# Minibinder interface with an IS110 family transposase

The target is an IS110 family transposase from Gammaproteobacteria, possibly a single domain of the protein. Its site consists mostly of strands, with a few loop residues, and faces two helices of a 64-residue minibinder. All structures and binding effects here are predicted by computation, not measured in a laboratory.

Target sequence: MSPVVGIDVAKRSFDLAIDLANSKYRTKAKLPNDPKGFQILQTWLQTHAQADSWIVMEATGTYHEALAEFVYGLGYRVCVLNRRRWRCMHAAS

Starting binder: MHFSPSTEKTVWSLYSEVKSKAEKKGSKKGKYEFIILLINAVKDLPAGNLSQLKKDTKKIKKAI

Predicted complex (target, then binder):
Amino acid sequence: MSPVVGIDVAKRSFDLAIDLANSKYRTKAKLPNDPKGFQILQTWLQTHAQADSWIVMEATGTYHEALAEFVYGLGYRVCVLNRRRWRCMHAAS
Amino acid sequence: MHFSPSTEKTVWSLYSEVKSKAEKKGSKKGKYEFIILLINAVKDLPAGNLSQLKKDTKKIKKAI
Repeated sequence: MSPVVGIDVAKRSFDLAIDLANSKYRTKAKLPNDPKGFQILQTWLQTHAQADSWIVMEATGTYHEALAEFVYGLGYRVCVLNRRRWRCMHAAS
Repeated sequence: MHFSPSTEKTVWSLYSEVKSKAEKKGSKKGKYEFIILLINAVKDLPAGNLSQLKKDTKKIKKAI
């Protein structure tokens, strides 16, 4: 299975991890929750993730929405978890 | 991917346990335990392996 990226989104920043083999993780912390941080994330994903990787995050008010839209627009598979519903999407290819 | 309402409720319950324990500990390392739970949910649940997710969550809680 391709690596999975998990993201913890806050108002002004986000932290993330990607799974590696043997229950190990590569992490990146305190990226700005704005277009500057999104560009850093895009480069990071190109380096460490696969085109078919899932990106999963919790719904955190509205703070996650721009990030989720951004990574979905890059073609990644996106799951958003909230307390009532878990929504997972990917573009058909 | 789709999950049943009972599966979603179970994932939310496991997430709440991990988050509550991490908050009580005040651990800076605790921020990744939540992220790891999200990763494990995506890896385990499409295979129908709720039992494995529960085991992985217990390991996360012990690490906190």

Each variant is made from, and compared with, the incumbent, the best design so far. Replacements always refer to the binder.

## Helix 2 and the target's strands

The first variant is M1F/I36L/I39K. Binder M1 rests on target W54, C79 and C88, I36 on target Y25, and I39 on target V4, G6, A17, D19 and Y25. The variant scores below the starting design and cannot be placed reliably on the target. Burying a lysine at position 39 is a plausible cost, though the three effects cannot be separated.

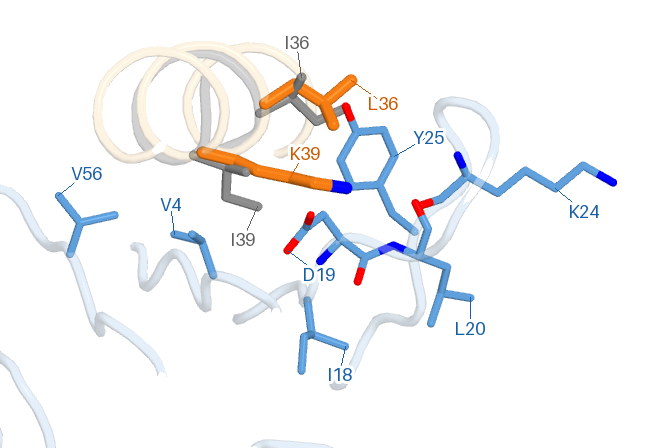
I39K and I36L are overlaid on the earlier pose near target V4, D19 and Y25, with old side chains gray, new ones orange and target residues blue. In every panel, a dashed line is a polar contact in that particular model; only those that persist from model to model count as bonds in the text.

I36K alone replaces the isoleucine lying against target Y25. Predicted affinity is about the same. The lysine keeps that contact, probably through its hydrocarbon stem, while binder K31 gains a salt bridge to target D15 but approaches the like charge of target K30.

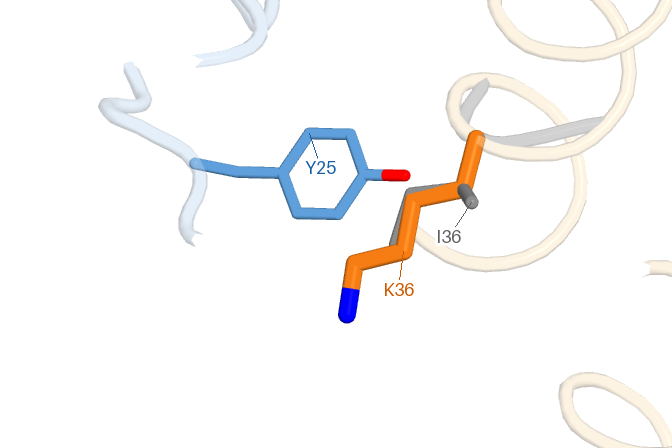
I36K is shown beside target Y25.

L38Y/V42N/K43E changes a leucine touching target V56 and M57, a valine touching target V4, W54 and V56, and a lysine paired with target D19. It is expected to be a weaker binder, and its pose is uncertain. Crowding, lost hydrophobic contact and repulsion from target D19 could each contribute.

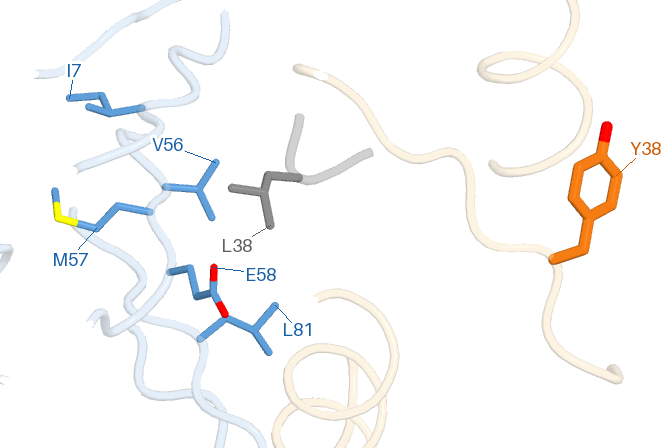
L38Y is overlaid on the earlier pose near target V56, M57 and E58.

P46A replaces a helix 2 proline that has no stable contact with the target. The variant scores level with the incumbent. Alanine grazes target M1, and binder K19 and K31 reach target E58 and D15 respectively, without evident benefit.

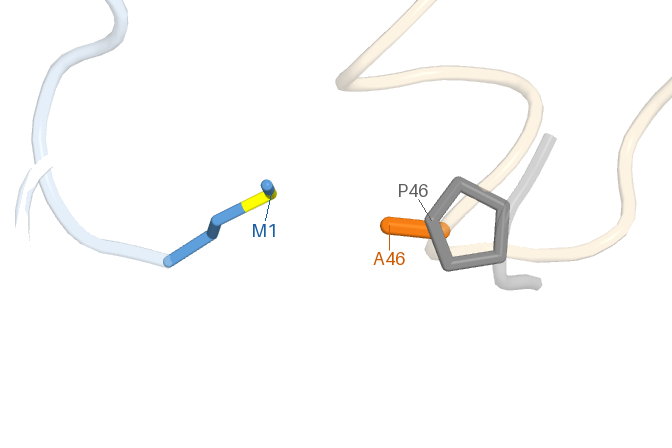
P46A is shown with target M1.

Y32N removes a ring that lies on target T27. Predicted affinity hardly moves, so the starting design remains the incumbent. Asparagine makes no lasting contact, suggesting that the ring is dispensable or that a new salt bridge from binder K31 to target D15 compensates.

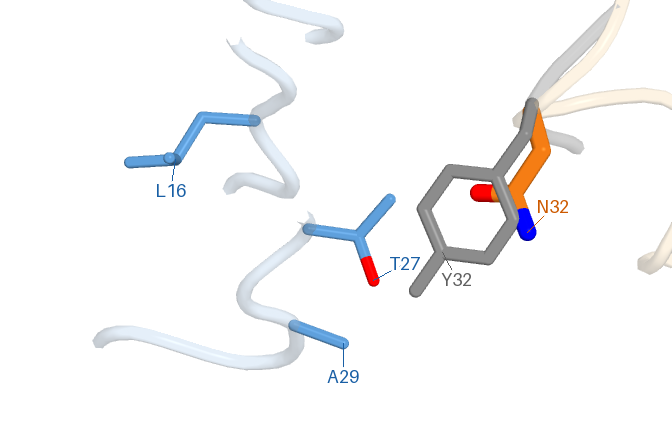
Y32N is shown near target L16, T27 and A29.

F3L/I36K/L37W alters a loop phenylalanine on target W86, the isoleucine on target Y25, and a helix 2 leucine with no consistent partner. It scores far above the starting design and becomes the incumbent. Binder W37 and M1 now meet target W86, which L3 only brushes, and binder K31 pairs with target D15. Contact between the two tryptophans may explain the gain, but L37W is never tested alone.

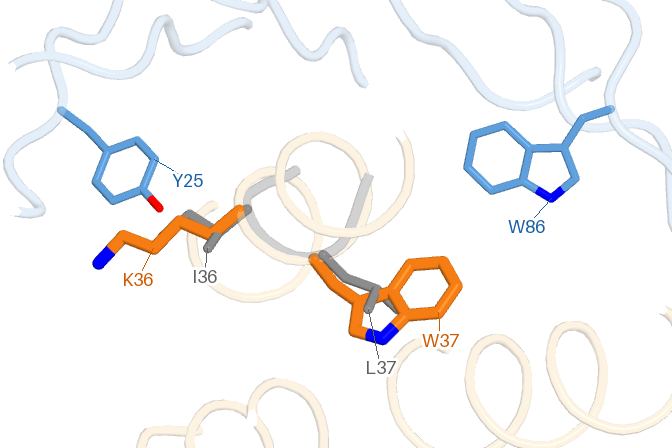
I36K and L37W are shown with target Y25 and W86.

I39A shortens a side chain that now spans target V4, G6, A17, I18, D19 and Y25. It is predicted to destabilize the complex greatly. Alanine reaches only target V4, and binder Y32 and K36 lose contacts too. The isoleucine probably fills a largely nonpolar hollow that a methyl group leaves empty.

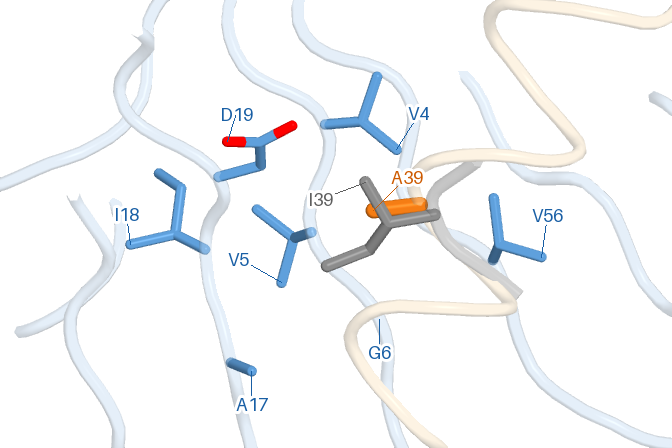
I39A is shown among target V4, G6, A17 and D19.

## Helix 1 and the arginine-rich segment

W12K replaces a helix 1 tryptophan lying against target R83 and R84. The variant scores about even with the incumbent and is not kept. Lysine touches both arginines and hydrogen-bonds to the backbone of target R84, which may offset the cost of bringing like charges together.

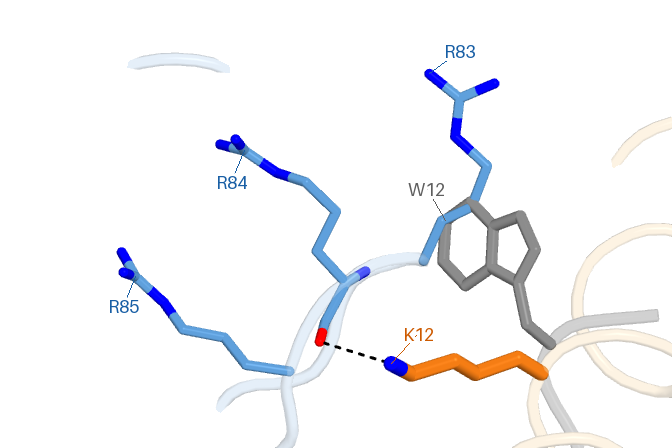
W12K is shown beside target R83, R84 and R85.

W12L puts leucine in place of the same tryptophan on target R83 and R84. Predicted affinity is much higher, making this the incumbent. Leucine sits against target R84 and R85, while binder E8 gains a hydrogen bond to the backbone of target W86 and binder L3 settles against that residue. A compact nonpolar side chain seems to suit the arginines' hydrocarbon stems and let neighboring residues seat more closely.

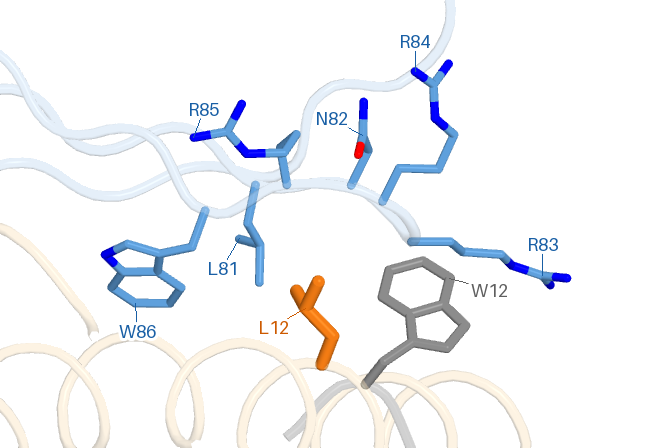
W12L is shown along the target segment from L81 to W86.

M1Q/K19G/A41E changes a methionine on target C88, a helix 1 lysine salt-bridged to target E58, and a helix 2 alanine on target W86. The result is expected to be a much weaker binder, and no reliable pose emerges. Glycine cannot form the salt bridge and may loosen the helix, while glutamate would press a charge against an aromatic ring.

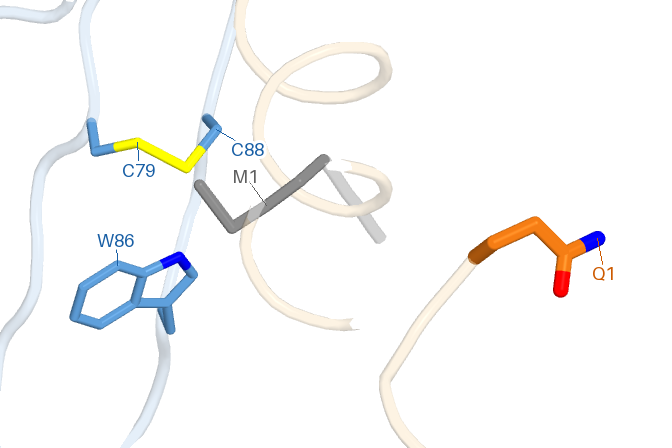
M1Q is overlaid on the earlier pose near target C79, W86 and C88.

In L12W/N40M/L45F, the outgoing residues are the leucine on target R84 and R85, an asparagine hydrogen-bonded to target Y25, and a leucine on target W86. The variant scores far below the incumbent. Binder W12 shifts to target N82 and R83, M40 only skims target Y25, and binder F45 finds no steady partner. Binder E8 also loses its hydrogen bond. Reversing W12L probably accounts for much of the drop.

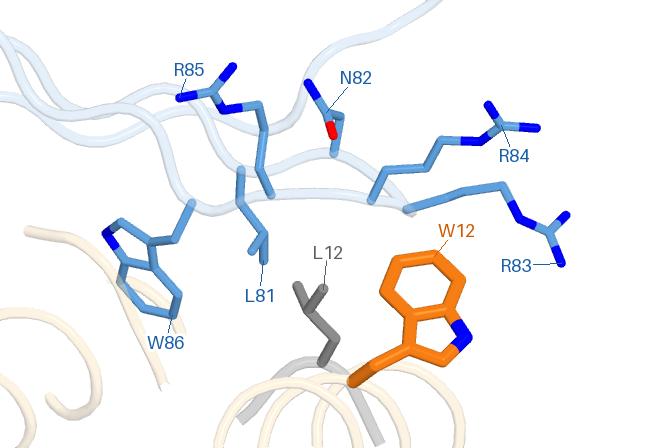
L12W is shown along target residues L81 to W86.

## The edges of the interface

K61L replaces a helix 3 lysine with no regular target contact. Predicted affinity is essentially unchanged. Leucine makes none either, which likely explains the indifference.

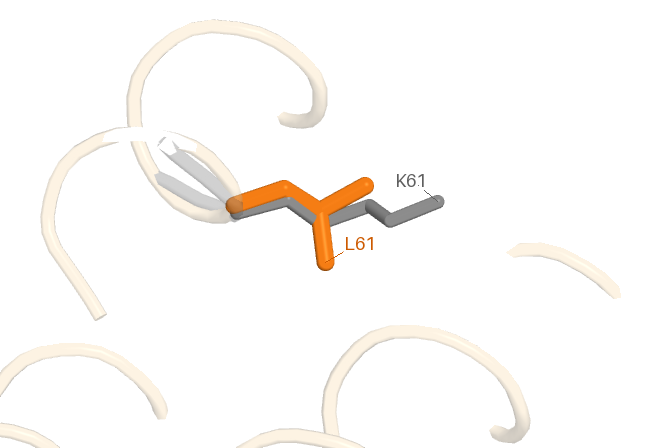
K61L is shown with no target residue close enough to draw.

P46A is tried again, now where the proline lightly touches target M1. This time it is predicted to stabilize the complex and is carried forward. Alanine rests against target M1, binder M1 regains target W54, and binder W37 picks up contact with target W86. The end of helix 2 may seat better without proline, although the earlier neutral result suggests that this depends on the intervening replacements.

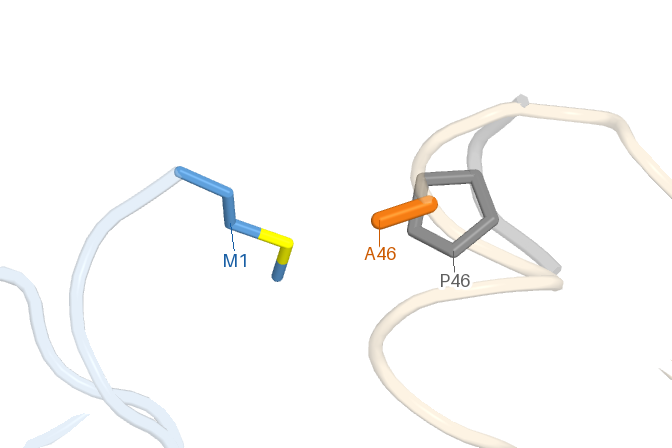
P46A is shown next to target M1.

L3V trims the loop leucine lying on target W86. The variant scores on a par with the incumbent, so leucine stays. Valine scarcely reaches the ring, and binder W37 moves from target W86 to L81. This edge appears to tolerate some rearrangement.

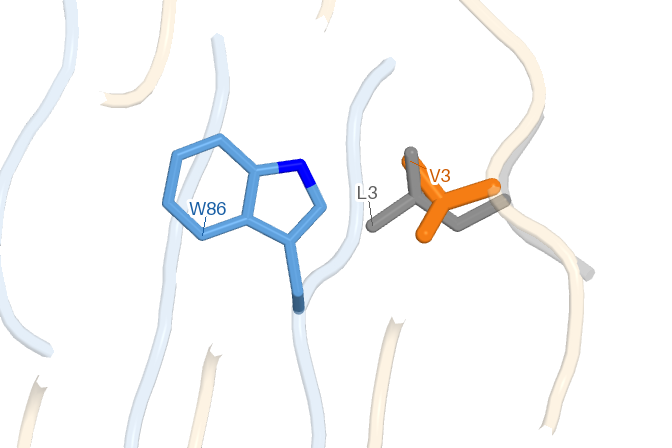
L3V is shown with target W86.

## The contact faces of both helices

L12E/Y15D/I35Y replaces the leucine on target R84 and R85, a tyrosine that hydrogen-bonds to target E58 and touches L81 through R83, and an isoleucine over target G6, D8, D15 and A17. Predicted affinity is far lower, with no dependable pose. The new aspartate may repel target E58, and tyrosine may be too large for position 35.

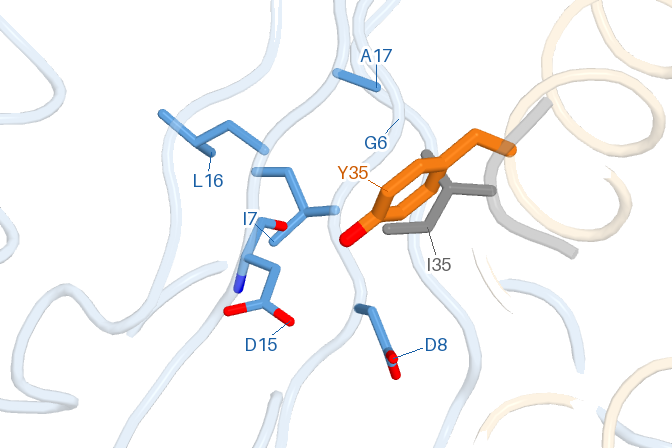
I35Y is shown near target G6, D8, D15 and A17.

M1D/I39Y/V42M changes the methionine on target W54 and C88, the isoleucine in the hollow around target G6, and the valine on target V4, W54, V56 and W86. It scores far below the incumbent. Binder D1 makes only glancing contact, Y39 loses target G6 and Y25, and binder M42 keeps the valine's partners while adding target M1. A rigid ring fitting poorly at position 39 is one possible cause.

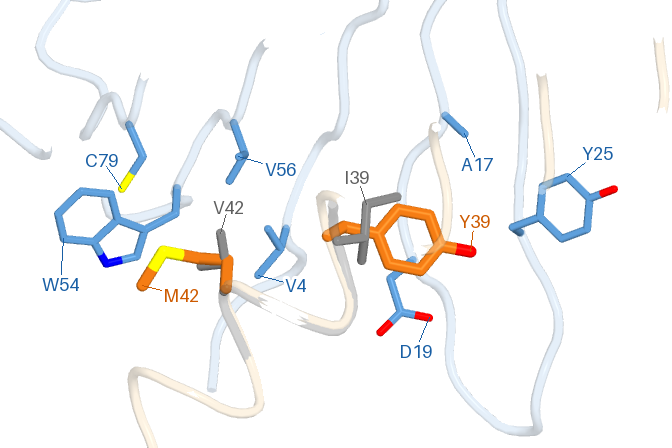
I39Y and V42M are shown among target V4, A17, W54 and V56.

L3F/Y32F/I39R alters residues on target W86, on target T27 and in that same hollow, respectively. The combination is predicted to destabilize the complex severely. Both phenylalanines retain the old partners, and binder R39 forms a salt bridge with target D19. However, binder K36 and N40 lose target Y25, and binder K43 no longer packs against target D19. Arginine plausibly disrupts more than its salt bridge repays, though its effect is not isolated.

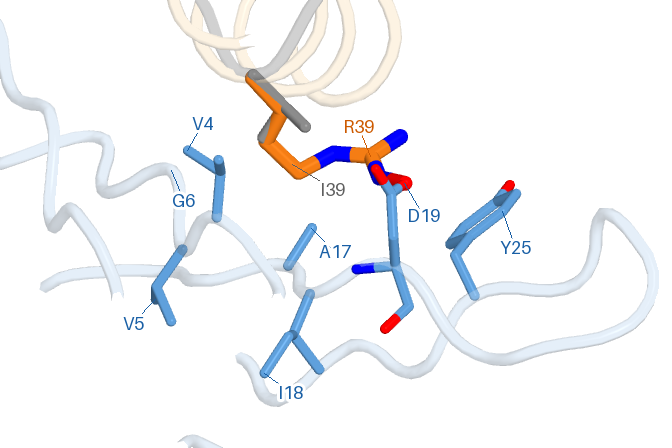
I39R is shown with target V4, A17, D19 and Y25.

L12Y puts an aromatic ring in place of the leucine on target R84 and R85. The variant is expected to be a weaker binder. Tyrosine touches only target R83, and binder E8 loses both its salt bridge to target R85 and its hydrogen bond to target W86. Like tryptophan, it seems too bulky to take the leucine's place.

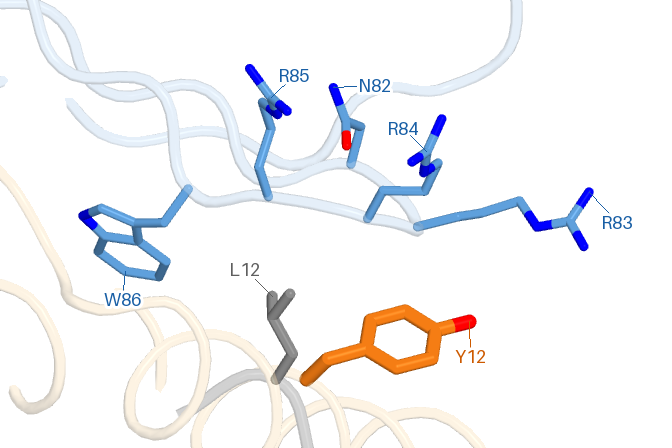
L12Y is shown beside target R83, R84, R85 and W86.

## The whole interface

The best design carries F3L/W12L/I36K/L37W/P46A and scores far above the starting binder, with a confidently predicted interface.

Final binder: MHLSPSTEKTVLSLYSEVKSKAEKKGSKKGKYEFIKWLINAVKDLAAGNLSQLKKDTKKIKKAI

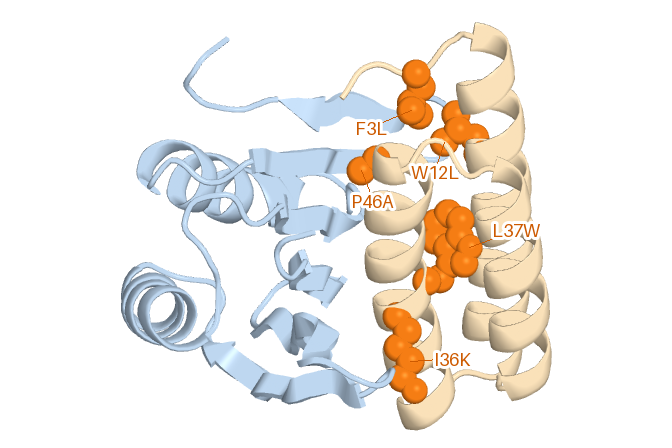
The final complex is shown with the target pale blue, the binder pale orange and side chains that differ from the start as orange spheres.

The predictions favor a helix 2 that lays branched aliphatic side chains on the target's strands. Binder I39 is the clearest case: alanine alone is very costly, and every combination containing lysine, arginine or tyrosine there scores lower. Binder I35, L38 and V42 complete this face, although the evidence for them comes from combined replacements.

On helix 1, position 12 favors leucine over lysine or a large ring. Target W86 is best surrounded by nonpolar groups, here binder L3, V11, W37, A41, V42 and L45, and alanine at position 46 helps in this setting. Around these patches, binder E8, K19, K31 and K43 pair with target R85, E58, D15 and D19 respectively, while binder Y15 and N40 hydrogen-bond to target E58 and Y25.

Binder positions 3, 32, 36 and 61 tolerate the single replacements tried. The predictions argue against charge, cavities or bulky rings in the aliphatic face of helix 2, and against aromatic residues at position 12.